Tuning a nanobody against a bacterial PH domain

The target is a Pleckstrin Homology (PH) domain-containing protein from Abyssicoccus albus: MKLNELKFDELYPTEKVGPSVVGTVEYEIEGQSEYKAAYILTNERLIMNALMKDEVYQRNIPYNAIQSGFIQEDDLFLQMGEMRVKMKDIIEGDKEQFVEYLNEQLNK

The starting binder is this nanobody: QVQLVESGGGLVQAGGSLRLSCAASGFPISGLTAAWYRQAPGKEREWVAAILERGDTTKYADSVKGRFTISRDNAKNTVYLQMNSLKPEDTAVYYCYVELYLDYWGQGTQVTVSA

Predicted starting complex, target first:
């Protein structure tokens, strides 16, 4: 199972898939604080697929909910309102390309 | 300070109407999936209605179809539940729910429908 793959019918008719990264995200749910996840950028949104136990949970995050993305100490950060979220241990994808693409979308 | 605050609950006669509001702060609700859930005394929390991302597609539980309408006002950063033709069975605490990076829940607002 690849977290950074999407089914063909998950995209809007005009939507194009861009860069993606796979790593470990941190937030606490039910006594677990780290989850393997993918961020997938498109020309319209950020899609997150997170693996929680044996299930994939998907979140659709519109770009107007994201203020910035950046890399600090090899980790990828997203600023989302008053919340800053971290993805560490990135094992797939080019995080610099990801951040560059993301910030281009945020500046449109 | 991500926060959802429900309002508009109260006591109403059967057949009456109420409009619930869920004001979001700390993030914009535009383009997000939002929903209303309810929990009656002695029962598990149940889904009532949802407004989905782009296009504002709406979905409803069978028990409320035709009576309830979910909507949102992006300028006010607020989700609404218009409840018409209320029945005593609709008595519950109603909770606002939004999907962003995490699942966000409001504190709930009491709706009581008297015979």
């Amino acid at each position: 199972m690849k977290l950074n793959e999407l089914k063909f019918d998950e995209l809007y008719p005009t939507e194009k898939v861009g860069p993606s990264v796979v790593g470990t995200v941190e937030y606490e749910i039910e006594g677990q604080s780290e989850y393997k996840a993918a961020y997938i950028l498109t020309n319209e949104r950020l899609i997150m697929n997170a693996l929680m136990k044996d299930e994939v949970y998907q979140r659709n995050i519109p770009y107007n909910a994201i203020q910035s993305g950046f890399i600090q100490e090899d980790d990828l950060f997203l600023q989302m309102g008053e919340m800053r979220v971290k993805m560490k241990d990135i094992i797939e994808g080019d995080k610099e390309q990801f951040v560059e693409y993301l910030n281009e979308q945020l500046n449109k | 300070q991500v926060q959802l605050v429900e309002s508009g609950g109260g006591l109403v006669q059967a057949g009456g109407s109420l409009r619930l509001s869920c004001a979001a702060s700390g993030f914009p609700i535009s383009g997000l999936t939002a929903a209303w859930y309810r929990q009656a005394p002695g029962k598990e929390r149940e889904w009532v209605a949802a407004i989905l991302e782009r296009g504002d597609t709406t979905k409803y539980a069978d028990s409320v179809k035709g009576r309830f309408t979910i909507s949102r006002d992006n300028a006010k950063n607020t989700v609404y539940l218009q409840m018409n033709s209320l029945k005593p069975e609709d008595t519950a605490v109603y909770y606002c729910y939004v999907e962003l990076y995490l699942d966000y829940w409001g504190q709930g607002t009491q709706v009581t429908v008297s015979a």

The site centers on a hydrophobic patch formed by target Tyr27, Tyr39, Met48, Met80 and Val85, with Arg59 nearby. The binder's CDR3 loop covers it, while CDR1 rests on target Pro62 and Ala65 and CDR2 reaches target Tyr12, Glu44, Arg45 and Asn60.

Nothing here is measured: structures and outcomes alike are computed predictions. Numbering is sequential along each chain, not an antibody scheme. Each step mutates the binder, starting from the best design so far, the baseline.

Step 1 changes Pro28 to Asn and Glu53 to Asp. In CDR1, the proline rests on target Ala65; in CDR2, the glutamate hydrogen-bonds to target Tyr12 and Asn60 and pairs with Arg45. Bottom line: predicted binding is about the same, so the baseline stays. Asn28 finds no steady partner and Asp53 only grazes target Asn60, suggesting the old contacts are dispensable or offset by new packing elsewhere.

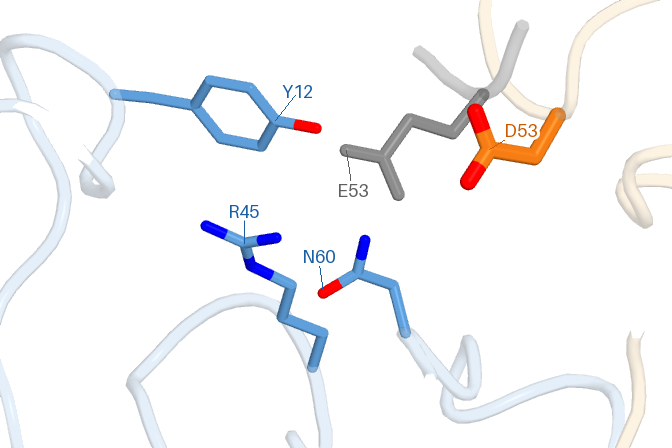
Glu53 to Asp, old side chain gray and new orange, with target Tyr12, Arg45 and Asn60 in blue. Each close-up shows one of several predicted models, with close polar atoms joined by dashes; some don't hold up in repeat predictions, and the text doesn't count them.

Step 2 changes Tyr101 to Val and Asp103 to Glu in CDR3. The tyrosine fills the patch and hydrogen-bonds to target Tyr39; the aspartate forms a salt bridge with target Arg59. This pair tends to leave modelled binding alone and is not kept. Val101 retains much of the packing, and Glu103 shifts to target Tyr27 and Ile29, perhaps compensating for the lost bonds.

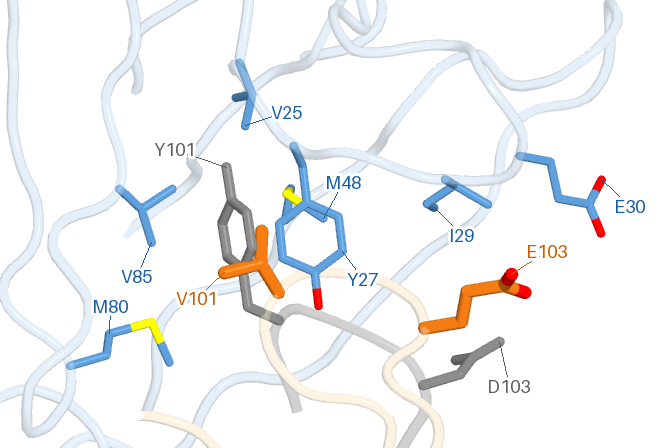
Tyr101 to Val and Asp103 to Glu, with target Tyr27, Ile29 and Met48.

Step 3 combines Ser30 to Ile, Leu100 to Thr and Asp103 to Arg. The old residues respectively brush target Pro62 and Asn64, lean on Met80 and pair with Arg59. Under these mutations, predicted affinity drops sharply. No reliable binding arrangement emerges; repulsion between the new arginine and target Arg59 may contribute.

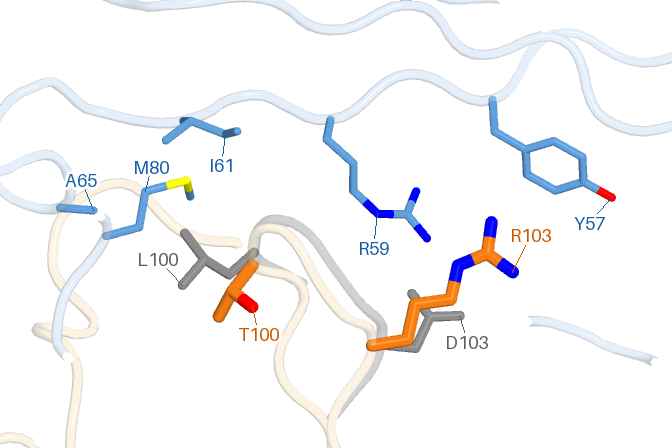
Leu100 to Thr and Asp103 to Arg, overlaid on the baseline pose, with target Arg59 and Met80.

Step 4 makes Glu53 to Gln, Leu100 to Ile and Tyr101 to Ile, altering the partners of target Arg45, Met80 and the wider patch. The bottom line is poorer predicted binding. The binder's placement is uncertain, so contacts cannot explain the loss.

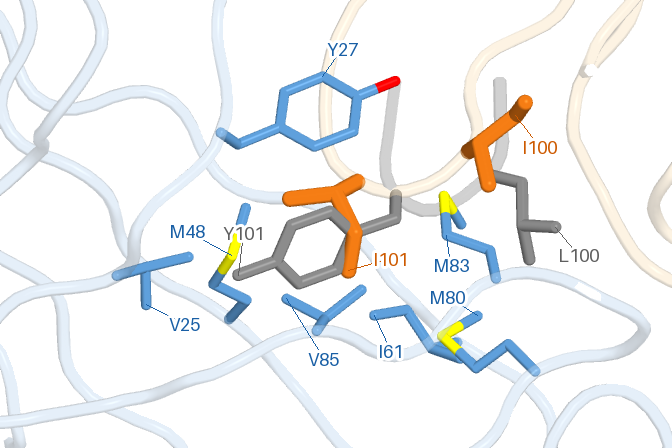
Tyr101 to Ile and Leu100 to Ile, with target Tyr27, Met48 and Met80.

Step 5 tries Arg54 to Tyr and Leu100 to Trp. The CDR2 arginine lies against target Tyr12 and pairs with Glu44, while the leucine touches Met80. The combination tends to worsen modelled binding. No dependable pose results; the lost charge or tryptophan's bulk could be responsible.

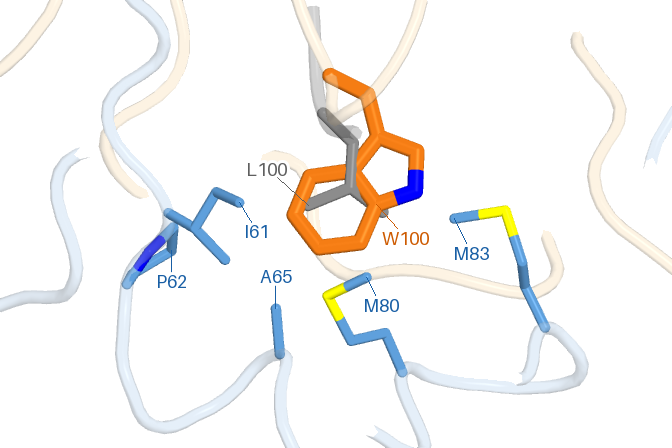
Leu100 to Trp, with target Ala65, Met80 and Met83.

Step 6 changes Tyr101 to Lys, in the patch, and Tyr104 to Ile, where CDR3 skims target Met83. Under this pair, computed affinity falls steeply. The complex is unresolved, but burying lysine's charge among hydrophobic residues is probably costly.

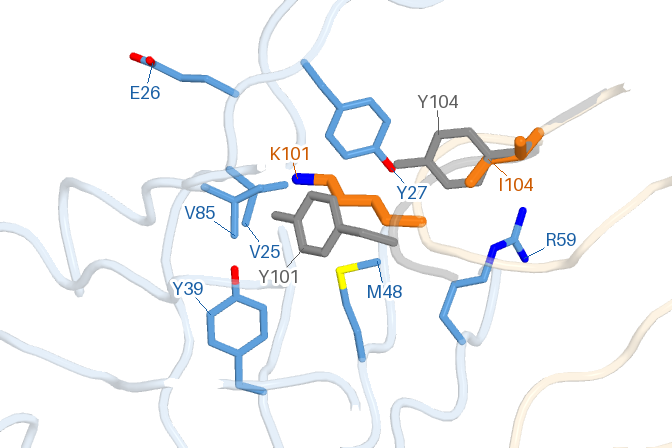
Tyr101 to Lys and Tyr104 to Ile, overlaid on the baseline pose, with target Tyr27, Tyr39 and Met48.

Step 7 pairs Tyr101 to Ile with Asp103 to Trp, replacing the residues bonded to target Tyr39 and Arg59. The upshot is weaker predicted binding, with no trustworthy pose. Step 2 gives up the same bonds harmlessly, so the replacements' shapes may be the problem.

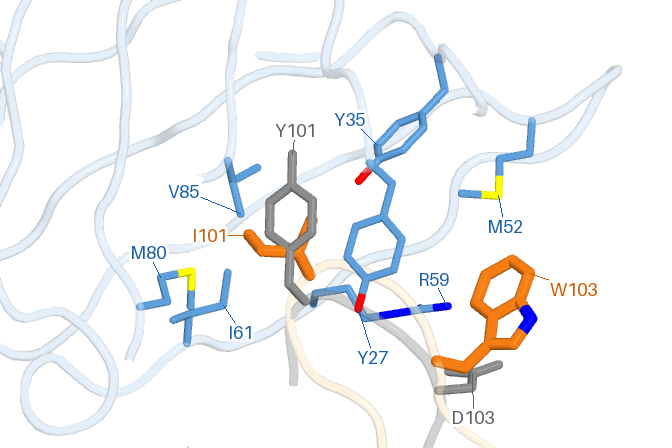
Tyr101 to Ile and Asp103 to Trp, with target Tyr27, Arg59 and Met80.

Step 8 makes Gly26 to Ala, Tyr97 to Ser and Glu99 to Met. The CDR1 glycine grazes target Gly81 and Glu82; in CDR3, the tyrosine brushes target Arg59 and the glutamate lies against it. This trio is expected to worsen binding greatly. Its placement is unclear, though removing a negative charge beside Arg59 plausibly hurts.

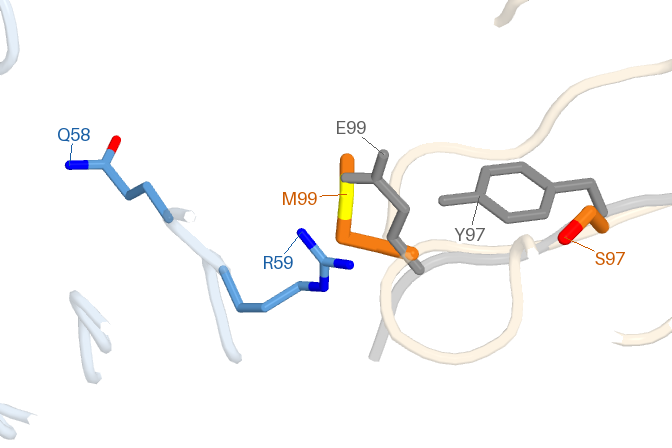
Glu99 to Met and Tyr97 to Ser, overlaid on the baseline pose, with target Gln58 and Arg59.

Step 9 changes Leu100 to Phe and Leu102 to Phe, where the CDR3 leucines touch target Met80 and Tyr27 respectively. Under these mutations, predicted affinity goes up, making this the new baseline. Phe100 adds target Ala65 and Met83, and Phe102 adds Met52, although binder Tyr101 slips off target Tyr27. Flexible methionines pack well against aromatic rings, which likely helps, but either mutation could carry the gain.

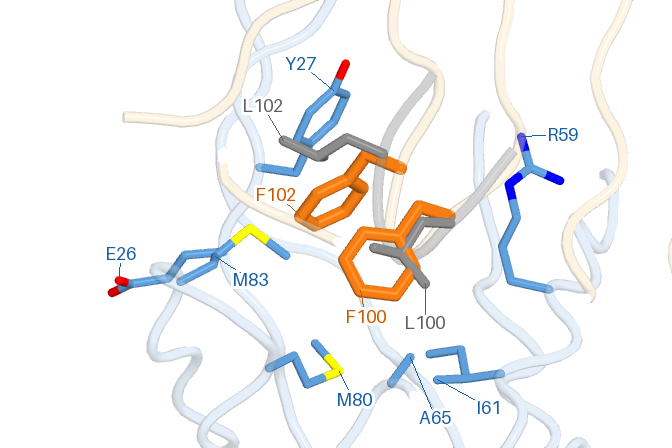
Leu100 to Phe and Leu102 to Phe, with target Tyr27, Ala65, Met80 and Met83.

Step 10 tries Phe100 to Ile and Asp103 to Gly. The ring spans target Ala65, Met80 and Met83, and the aspartate pairs with Arg59. Bottom line: poorer modelled binding. Ile100 reaches only Met80 and glycine cannot form the salt bridge, so both losses may matter.

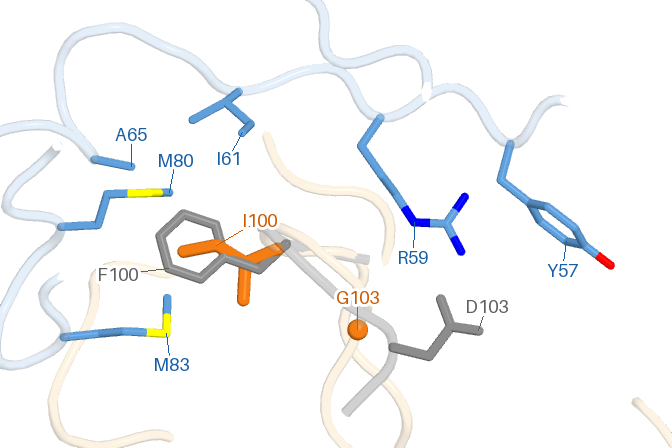
Phe100 to Ile and Asp103 to Gly, with target Arg59, Met80 and Met83.

Step 11 combines Gly26 to Ala, Pro28 to Gly and Tyr101 to His. The old residues respectively bond to the backbone of target Glu82, rest on Ala65 and fill the patch. Together they worsen predicted binding markedly. Ala26 keeps its bond, but Gly28 loses contact, His101 misses target Tyr39, and binder Gln1 releases Glu82. A looser CDR1 and a more polar ring in the patch are both suspects.

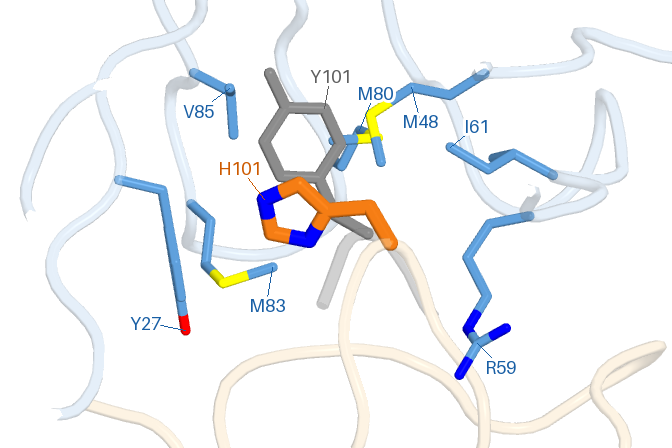
Tyr101 to His, with target Tyr27, Met48, Met80 and Val85.

Step 12 makes Gly31 to Glu, where CDR1 skims target Pro62, and Phe100 to Arg, replacing the ring on target Ala65, Met80 and Met83. Under this pair, computed affinity plunges. No convincing pose remains, possibly because a charge suits those methionines badly.

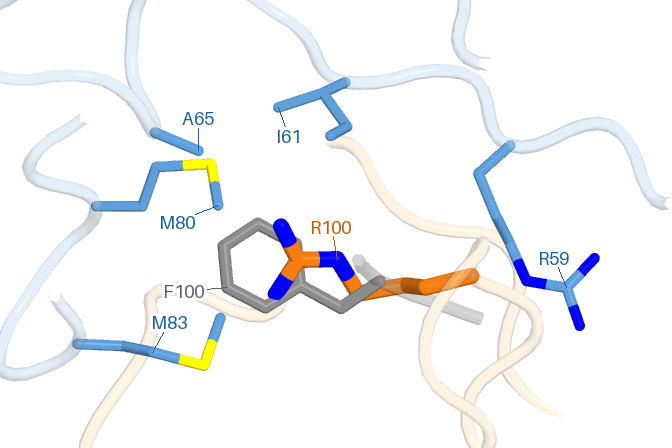
Phe100 to Arg, overlaid on the baseline pose, with target Arg59, Met80 and Met83.

Step 13 changes Pro28 to Ile, Glu53 to Asp and Gly55 to Asp. The proline touches target Ala65, the glutamate hydrogen-bonds to Asn60, and the CDR2 glycine has no steady partner. The result is improved predicted binding, and all three join the baseline. Ile28 meets target Asn64, Asp53 keeps the bond, and Asp55 stays unengaged. Binder Phe100 leaves Ala65, but Tyr101 regains target Tyr27 and Phe102 adds target Tyr35 and Met48, so better CDR3 seating may explain the gain.

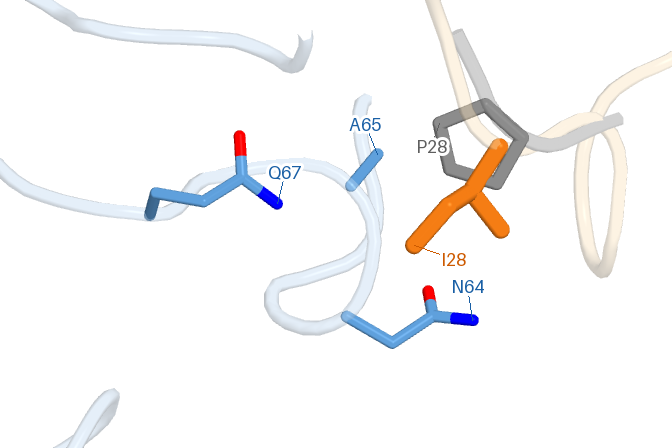
Pro28 to Ile, with target Asn64, Ala65 and Gln67.

For step 14, consider Glu99 to Asn, beside target Arg59, and Phe100 to Leu, against target Met80 and Met83. They worsen modelled binding substantially. Asn99 gains a hydrogen bond to Arg59, but Leu100 makes only glancing contacts and its neighbors lose packing. The new bond apparently cannot replace the ring, the charge or both.

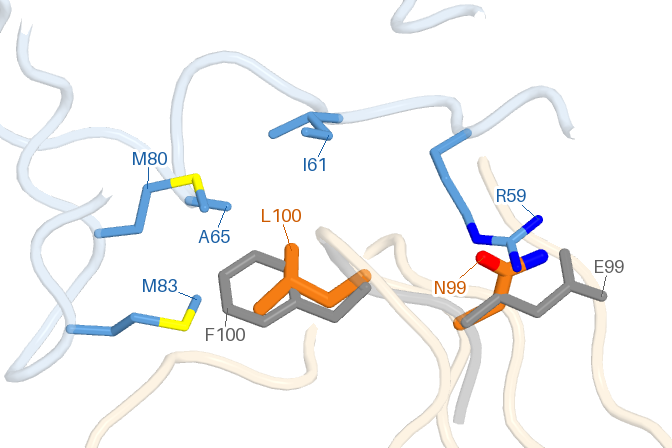
Phe100 to Leu and Glu99 to Asn, with target Arg59, Met80 and Met83.

Step 15 makes Phe27 to Leu in CDR1, Arg54 to Asn and Phe100 to Tyr. The old residues respectively graze target Gly81, engage Tyr12 and Glu44, and cover Met80 and Met83. Under these mutations, predicted affinity falls sharply. With no reliable pose, the lost salt bridge and a hydroxyl among methionines are only candidate causes.

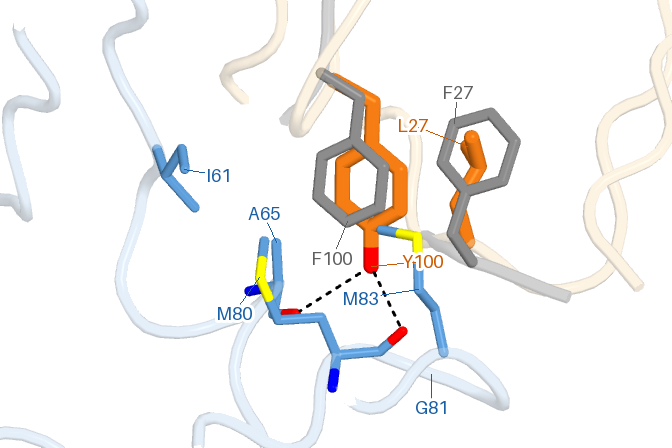
Phe100 to Tyr and Phe27 to Leu, with target Met80, Gly81 and Met83.

Step 16 tries Ile28 to Val and Phe102 to Ile. Binder Ile28 touches target Asn64, while the ring spreads across target Tyr27, Ile29, Tyr35, Met48 and Met52. Bottom line: weaker computed binding. Val28 moves to Ala65, and Ile102 keeps only Tyr27 and Ile29, suggesting it lacks the ring's reach.

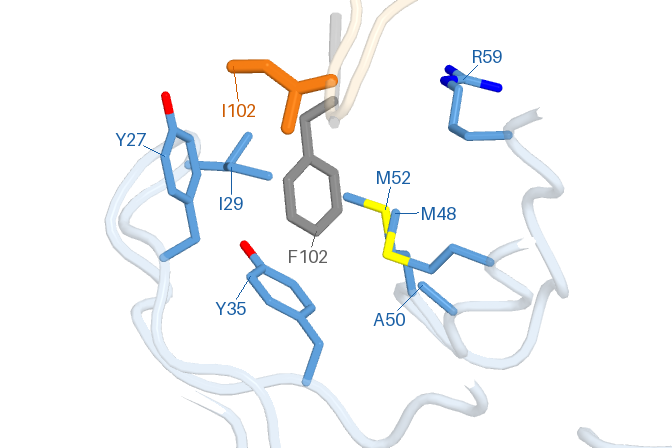
Phe102 to Ile, with target Tyr27, Ile29, Tyr35, Met48 and Met52.

Step 17 combines Gly26 to Arg, Phe27 to Ile and Asp103 to Asn. The old residues respectively bond to target Glu82, brush Gly81 and pair with Arg59. This set is predicted to worsen binding greatly. Arg26 gains a salt bridge to Glu82, and Asn103 trades its bridge for hydrogen bonds to target Tyr57 and Arg59. However, binder Gln1, Val2 and Ile28 lose contacts, hinting at a costly shift in seating.

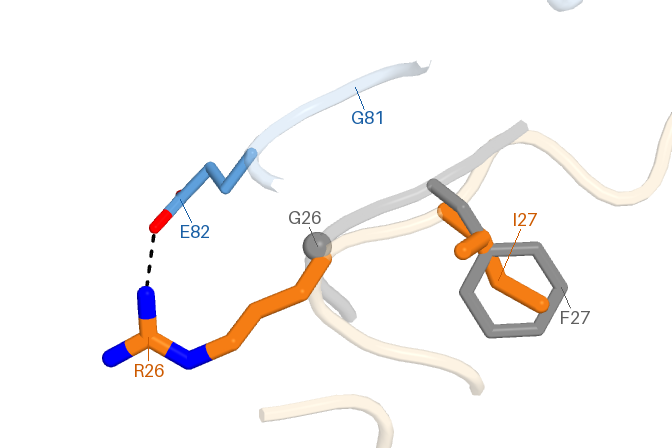
Gly26 to Arg and Phe27 to Ile, with target Gly81 and Glu82.

Step 18 changes Ile28 to Pro, Arg54 to His and Tyr101 to Phe, whose target partners include Asn64, Glu44 and Tyr39 respectively. Under these mutations, modelled affinity goes down. Pro28 returns to Ala65, His54 keeps Tyr12 but loses Glu44, and Phe101 fills the patch without bonding to Tyr39. Since packing largely survives, the missing polar contacts are plausible causes.

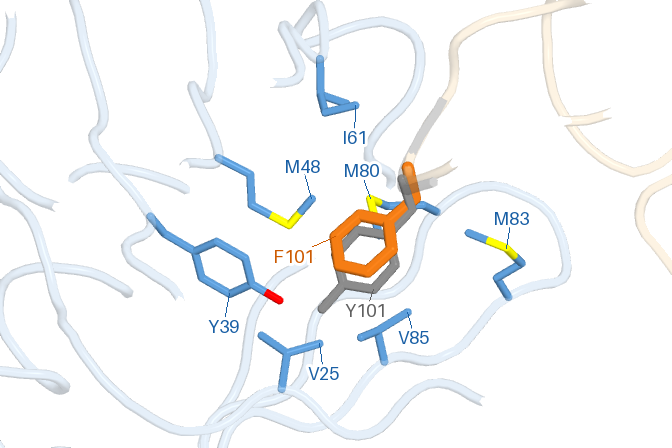
Tyr101 to Phe, with target Tyr39, Met48, Met80 and Val85.

The best design comes from step 13, carrying Pro28 to Ile, Glu53 to Asp, Gly55 to Asp, Leu100 to Phe and Leu102 to Phe. It is predicted to bind far better than the start, with moderate confidence in its interface: QVQLVESGGGLVQAGGSLRLSCAASGFIISGLTAAWYRQAPGKEREWVAAILDRDDTTKYADSVKGRFTISRDNAKNTVYLQMNSLKPEDTAVYYCYVEFYFDYWGQGTQVTVSA

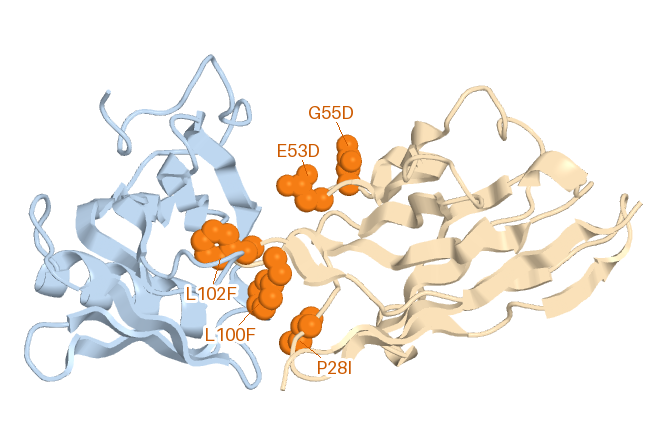
The final complex, target pale blue and binder pale orange, with side chains that differ from the start as orange spheres.

The predictions favor an aromatic CDR3 on this methionine-rich target: binder Phe100 against Met80 and Met83, Tyr101 in the patch and bonded to Tyr39, and Phe102 spanning Tyr27, Tyr35 and Met52. Around that core, they favor acidic binder residues at 99 and 103 near target Arg59, Arg54 beside target Glu44, Ile28 against target Asn64, and Asp53 bonded to target Asn60.

They disfavor designs with positive charge at binder positions 100, 101 or 103, or with smaller aliphatic residues replacing Phe100 or Phe102. Nor is any ring enough, since designs with Trp or Tyr at 100, or His or Phe at 101, also lose ground. Because every step changes several residues, these preferences remain inferences from combinations.